The target was a bacterial galactosyldiacylglycerol synthase, or possibly one domain of it, and the binder was a 113-residue nanobody.

Target sequence: MIKLKDKDTGLALDSITEEHLKFLVDQLEEESDEDQDYYLNQTTVDLFAAVDGADPALIDVLRKALNGREEMEIVWSRT

Starting nanobody: EVQLVESGGGVVQPGGSLRLSCVASRIHPHFYISAWYRQTPGNQRDWLATISSKNVAIYADSVKGRFTVSRDNAKNTVYLQMNSLRPEDTALYYCRDNRYRYWGQGTLVTVSS

Predicted complex (target, then binder):
């Protein structure tokens, strides 16, 4: 499982799968092990939702993490 | 540090076209997820379009069908093609990269007869 954390608050967020992480990394065209933090905003999540094959569960996790904010920074780690 | 430079603004007549450019000036020139915004005096920045590194793009309803965002990874440049311009498109236009919270100086687009 991949753990997510809100970098600004330090609070733990919902966990995601390895497949979810691969999806996110594929959108950025980079190796997953080099960058573990990302800006998210509402339009970024909307963009992810528009990709064919996007898992609605991942989209729900990201929108819940934003919690009505326009943007945030997330950090991920493996357990 | 990455600085984003917008260019391509100018004065055009209604119905005209412009193409804006966004170039990263420095270290780590790759764009990740880039977006265009615009702002009129006294108002918030309005989101217009977002494009991923895989060329998946989304648009605000107000510009859908008229504006096209694209990217050229070889030049580390993101573009906004604006067609069928209207006076209400007059604004200062900004690009942003989602990896970092950077705003450029903007490029002014004026649509008037």

The site on the target comprised helical residues Q27, L28, T43, T44, D46, L47, F48 and A50, strand residues Y39, N41 and E71, and loop residues E29, E30, E31, D35 and V51. Numbering runs sequentially along each chain and follows no antibody scheme. All structures and binding effects described here were computed, and none was measured. Each variant carried replacements in the nanobody and was compared with the baseline, the best design up to that point.

K54->S, in CDR2, scored about level with the starting design and was not kept. Neither molecule could be placed reliably on the target, so no contact could be assigned to either side chain.

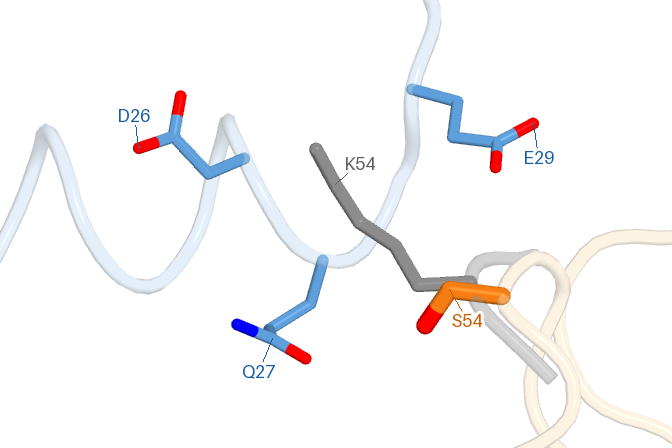
K54->S is shown with target D26, Q27 and E29, with the old side chain gray, the new one orange and target residues blue. The close-ups each come from a single predicted structure, whose polar contacts are dashed; only those that persist from model to model count as bonds in the text.

S52->Q with S53->P, both in CDR2, scored below the baseline. Glutamine lengthened one side chain and proline constrained the backbone, but the binding geometry remained uncertain and neither could be singled out.

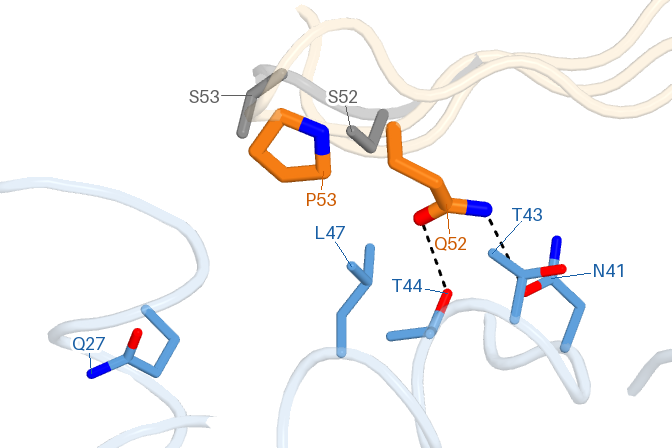
S52->Q and S53->P appear with target Q27, T44 and L47, with the old binder laid onto the new pose.

N98->W, in CDR3, left predicted affinity essentially unchanged and was set aside. Adding a large aromatic surface did not settle the nanobody into a defined position.

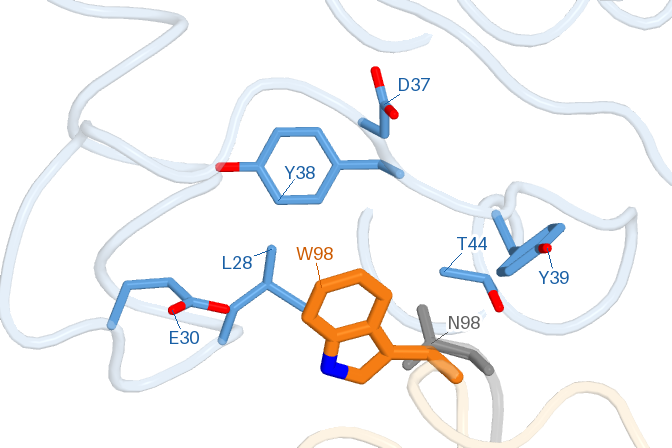
N98->W is shown with target L28, Y39 and T44.

With S52->E, in CDR2, predicted affinity was lower. An added carboxylate may have been unwelcome near so acidic a site, although there was no dependable pose to confirm this.

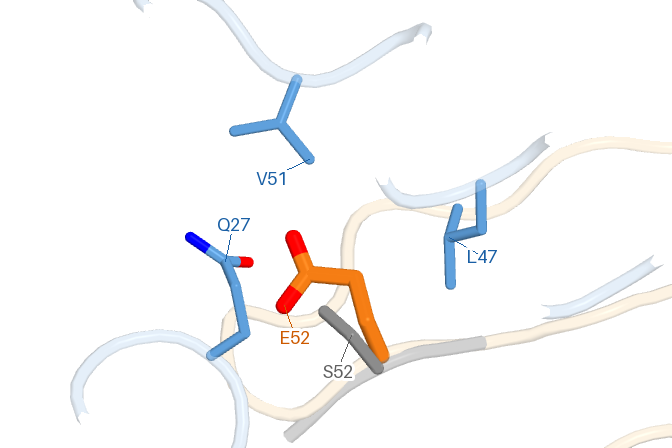
S52->E appears with target Q27, L47 and V51.

Y100->R, in CDR3, scored above the starting design and became the baseline. An interface could now be described, with binder S52 and I58 against target L47 and binder R101 paired with target E73. The new arginine itself held no persistent contact, so its benefit may have come from general attraction to the negatively charged surface.

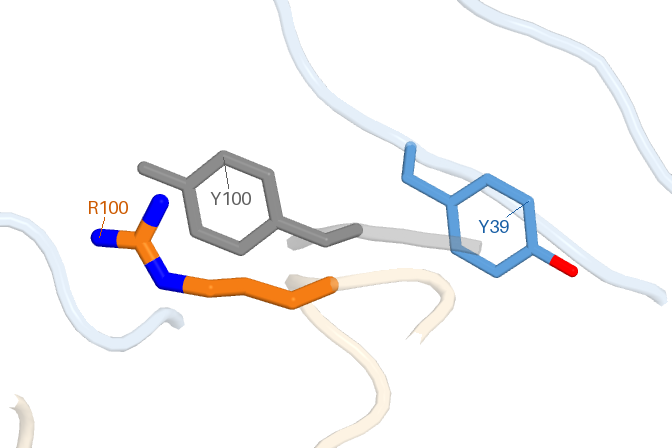
Y100->R is shown with target Y39.

I58->F, in CDR2, scored far below the baseline. Isoleucine had rested against target D46 and L47, whereas the variant had no reliable placement. Both side chains are hydrophobic, which suggested that the ring's size or shape was the difficulty.

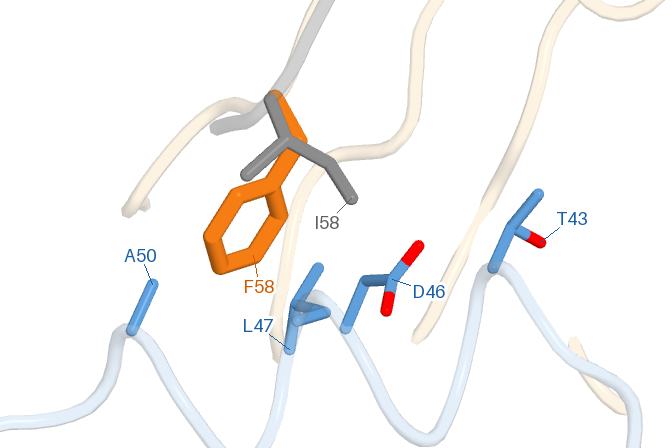
I58->F appears with target D46 and L47, with the variant laid onto the earlier design's pose.

S52->N in CDR2 with R101->P in CDR3 gave higher predicted affinity, and both were carried forward. Asparagine preserved serine's packing against target L47, and its amide added a hydrogen bond to target Q27. Proline only grazed target Y39, where arginine had packed while forming a salt bridge to target E73. Binder I33 also lost its contact with target L28. The new hydrogen bond plausibly outweighed these losses, but neither replacement was tested alone.

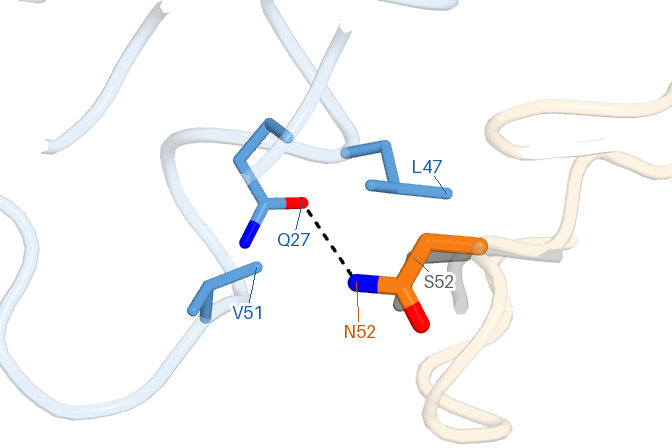
S52->N is shown with target Q27, L47 and V51.

N52->Q and V56->L in CDR2, together with R99->Y in CDR3, scored far below the baseline. The original residues had all been engaged: N52 with target Q27 and L47, V56 with target A50 and V51, and R99 in a salt bridge to target E30. The variant lacked a trustworthy pose. Longer CDR2 side chains may have spoiled a close fit, though the three effects could not be separated.

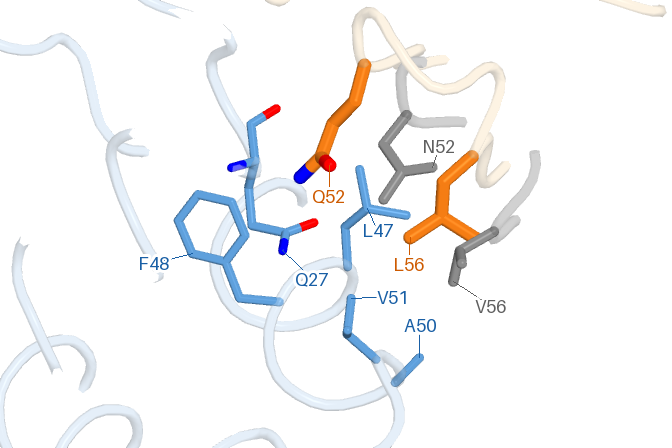
N52->Q and V56->L appear with target Q27, L47, A50 and V51.

For R100->S, in CDR3, predicted affinity was lower. Arginine had only brushed target E30, and serine was just as lightly engaged with target Y39, so direct contacts explained little. The result again suggested that positive charge was useful here.

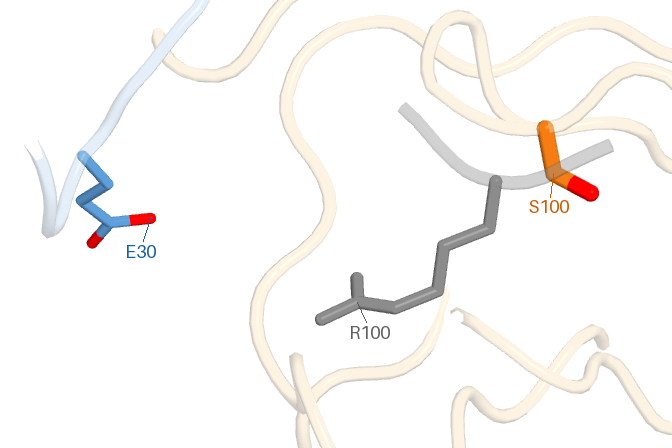
R100->S is shown with target E30.

Y32->T and I33->T in CDR1, combined with R96->Y in CDR3, scored far below the baseline. Binder Y32 had lain against target E29, I33 had met target F48, and R96 had formed a salt bridge with target E71. No clear binding mode survived. Reduced packing surface, the lost charge pair or both could have been responsible.

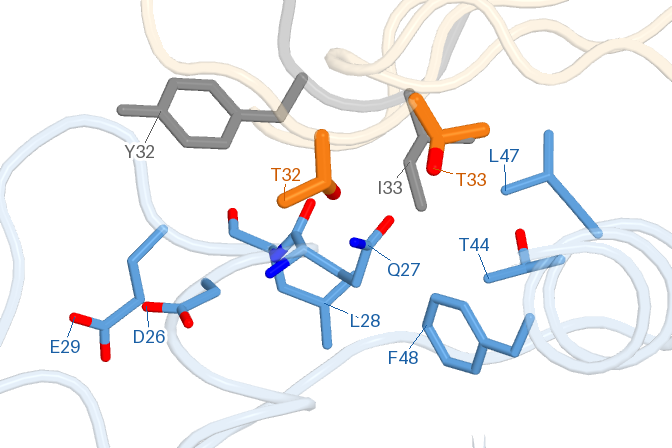
Y32->T and I33->T appear with target E29 and F48, with the variant laid onto the earlier design's pose.

I33->V, in CDR1, lowered predicted affinity. Valine, one carbon smaller, settled against target T44 instead of F48. Binder V56 also lost its packing with target A50, and binder R99 its salt bridge to target E30. Isoleucine's reach therefore seemed to help position other parts of the interface.

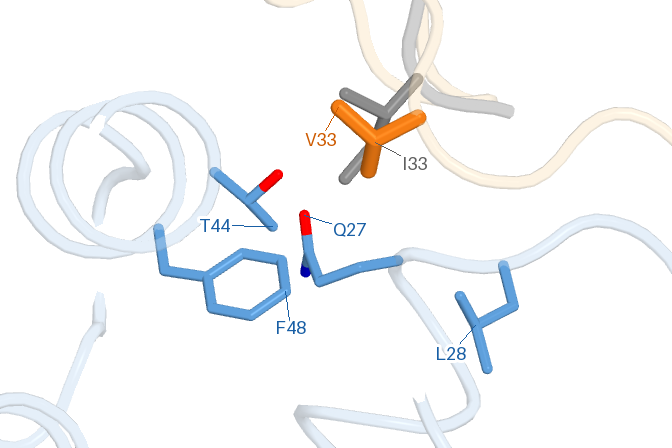
I33->V is shown with target T44 and F48.

P29->D, in CDR1, scored about the same as the baseline and was not adopted. Proline had made no lasting contact. Aspartate gained a backbone hydrogen bond with target E30 but brought a negative charge close to that same glutamate, and the two effects may have cancelled.

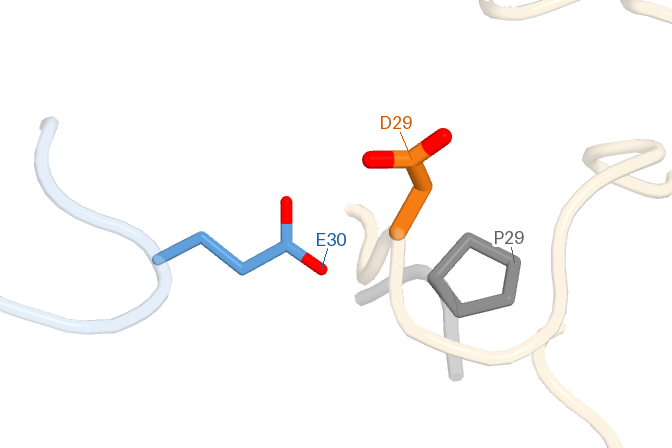
P29->D appears with target E30.

With R99->V, in CDR3, predicted affinity was higher, and the variant became the baseline. The salt bridge to target E30 gave way to hydrophobic packing against target L28, while neighboring binder R100 gained a salt bridge to target D35. The loop thus acquired a nonpolar contact and still had a charge pair there, a likely reason for the gain.

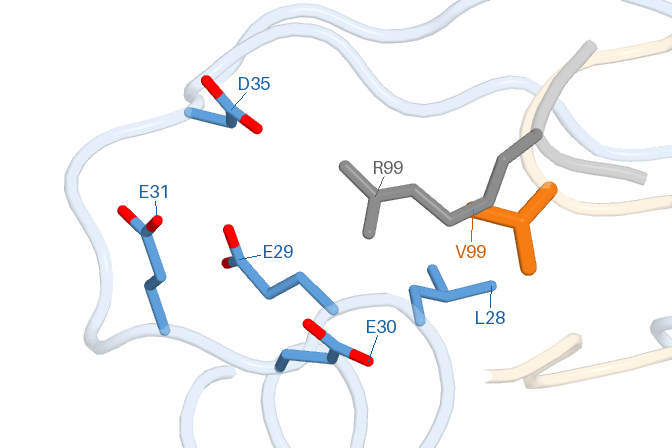
R99->V is shown with target L28, E30 and D35.

I58->Y, in CDR2, scored far below the baseline. Isoleucine's fit against target D46 and L47 gave way to an uncertain placement. Tyrosine and phenylalanine had behaved alike, strengthening the inference that this stretch of helix left little room for an aromatic ring.

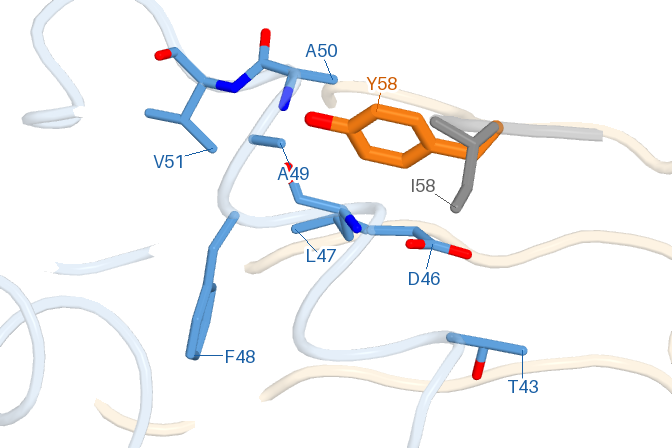
I58->Y appears with target D46, L47 and A50, with the variant laid onto the earlier design's pose.

For I33->F, in CDR1, predicted affinity was much lower. Isoleucine had packed against target F48, but offering that ring an aromatic partner left the nanobody without a well-defined pose. Phenylalanine was probably too bulky for the space.

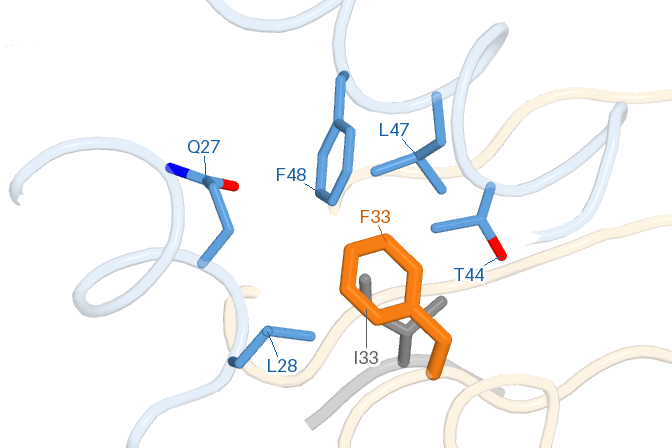
I33->F is shown with target L28, L47 and F48.

I33->V, tried again with V99 now in the binder, scored below the baseline. Packing against target F48 was reduced to glancing contacts with target Q27, L28 and T44. Binder V56 again parted from target A50, binder N98 lost its hydrogen bond to target T44, and binder R100 lost its salt bridge to target D35. With both smaller and larger residues disfavored, position 33 appeared to need a close match in size.

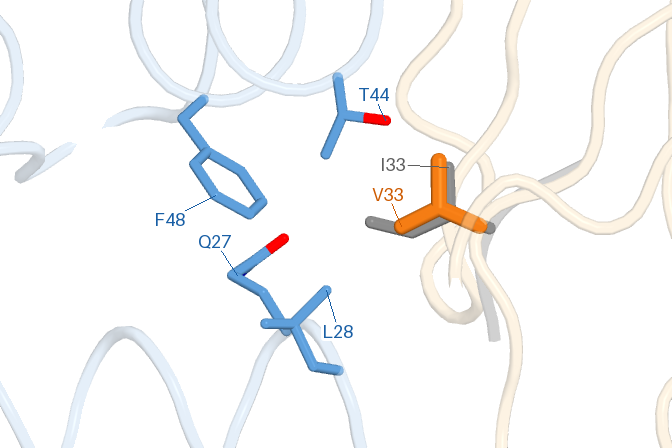
I33->V appears with target Q27, L28, T44 and F48.

H28->Y in CDR1 with N98->W in CDR3 scored far below the baseline. Histidine had skimmed target E30, whereas tyrosine found no stable partner. Tryptophan spread across target Y39, N41 and T44, but asparagine's hydrogen bond to T44 disappeared, as did the salt bridge from binder R100 to target D35. Broader packing apparently did not compensate for these polar interactions. The loss could not be assigned to tryptophan alone, which had been neutral in the poorly positioned starting design.

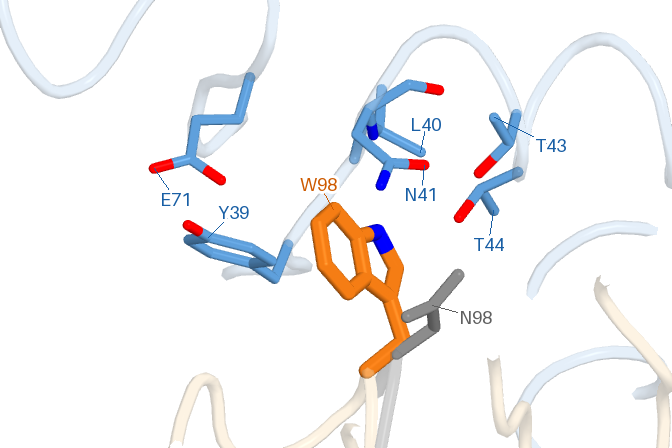
N98->W is shown with target Y39, N41 and T44.

P29->G and H30->N in CDR1, with T50->Y in CDR2, gave much lower predicted affinity. Binder P29 had held no regular contact and H30 had only lightly met target E30, but T50 had hydrogen-bonded to target T43 and packed against target L47. The variant could not be placed with confidence. Exchanging the small, well-engaged threonine for a large ring was the likeliest cause, though it was not isolated.

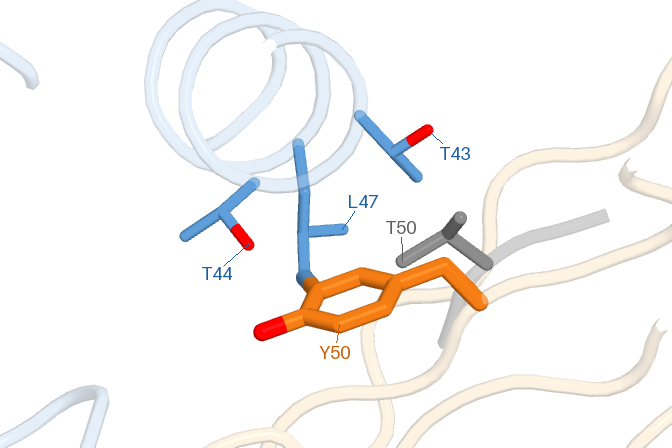
T50->Y appears with target T43, T44 and L47.

Y32->N in CDR1, K54->G in CDR2 and R100->K in CDR3 together scored above the baseline and were kept. Tyrosine had packed along target L28, E29 and E30 and hydrogen-bonded to the E30 backbone, while the smaller asparagine bonded to the backbone of E29. Position 54 had no consistent contact before or after, and lysine at 100 maintained the salt bridge to target D35. These contacts did not readily explain the gain, and no single replacement could be credited.

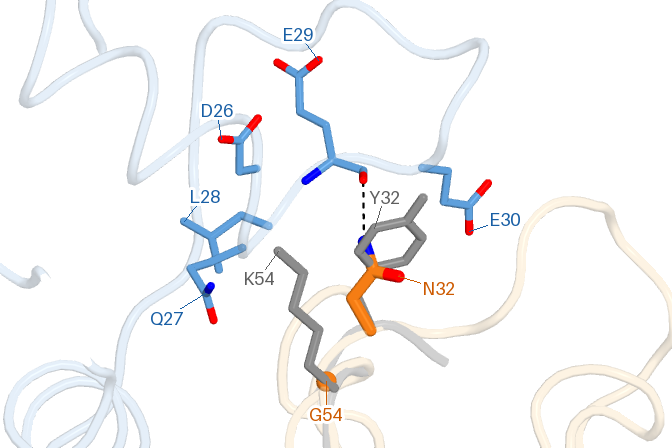
Y32->N and K54->G are shown with target Q27, L28, E29 and E30.

That variant was the best design overall, differing from the start by Y32->N, S52->N, K54->G, R99->V, Y100->K and R101->P. Its predicted affinity was far higher than that of the starting nanobody, and its interface was modelled with moderate confidence.

Final nanobody: EVQLVESGGGVVQPGGSLRLSCVASRIHPHFNISAWYRQTPGNQRDWLATINSGNVAIYADSVKGRFTVSRDNAKNTVYLQMNSLRPEDTALYYCRDNVKPYWGQGTLVTVSS

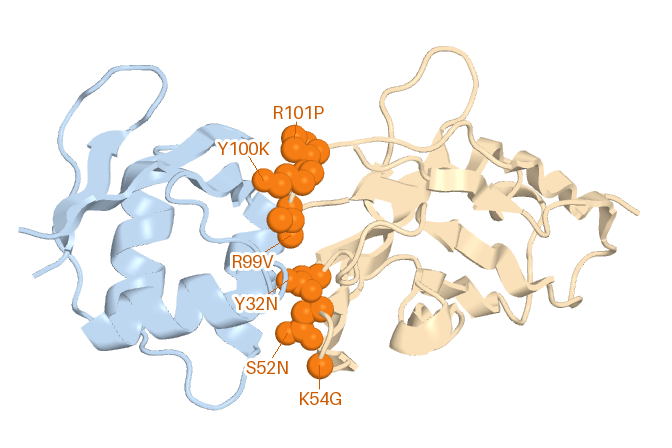
The final complex is shown with the target pale blue, the binder pale orange and the side chains that differ from the start as orange spheres.

Against this target, the predictions favored aliphatic side chains of closely matched size on and around the helices: binder I33 on target F48, V56 on A50 and V51, I58 on D46 and L47, and V99 on L28. Among these sat short polar residues, with hydrogen bonds from binder T50 to target T43, N52 to Q27, N98 to T43 and T44, and N32 to the E29 backbone. Positive side chains met target acids, binder R96 pairing with E71 while also bonding to target Y39, and lysine or arginine at 100 pairing with D35. Further packing came from binder P29 on target E30 and E31, framework W47 on T43, and P101 on Y39.

The evidence was firmest at binder positions 33, 58, 99 and 100, where single replacements supported isoleucine at the first two, valine over arginine at 99, and a positive charge at 100. The predictions disfavored aromatic rings at 33 and 58, a shorter side chain at 33, and glutamate at 52. Less certainly, because they came in combinations, they also argued against glutamine at 52 and large rings in place of the polar contacts at 50, 96 and 98.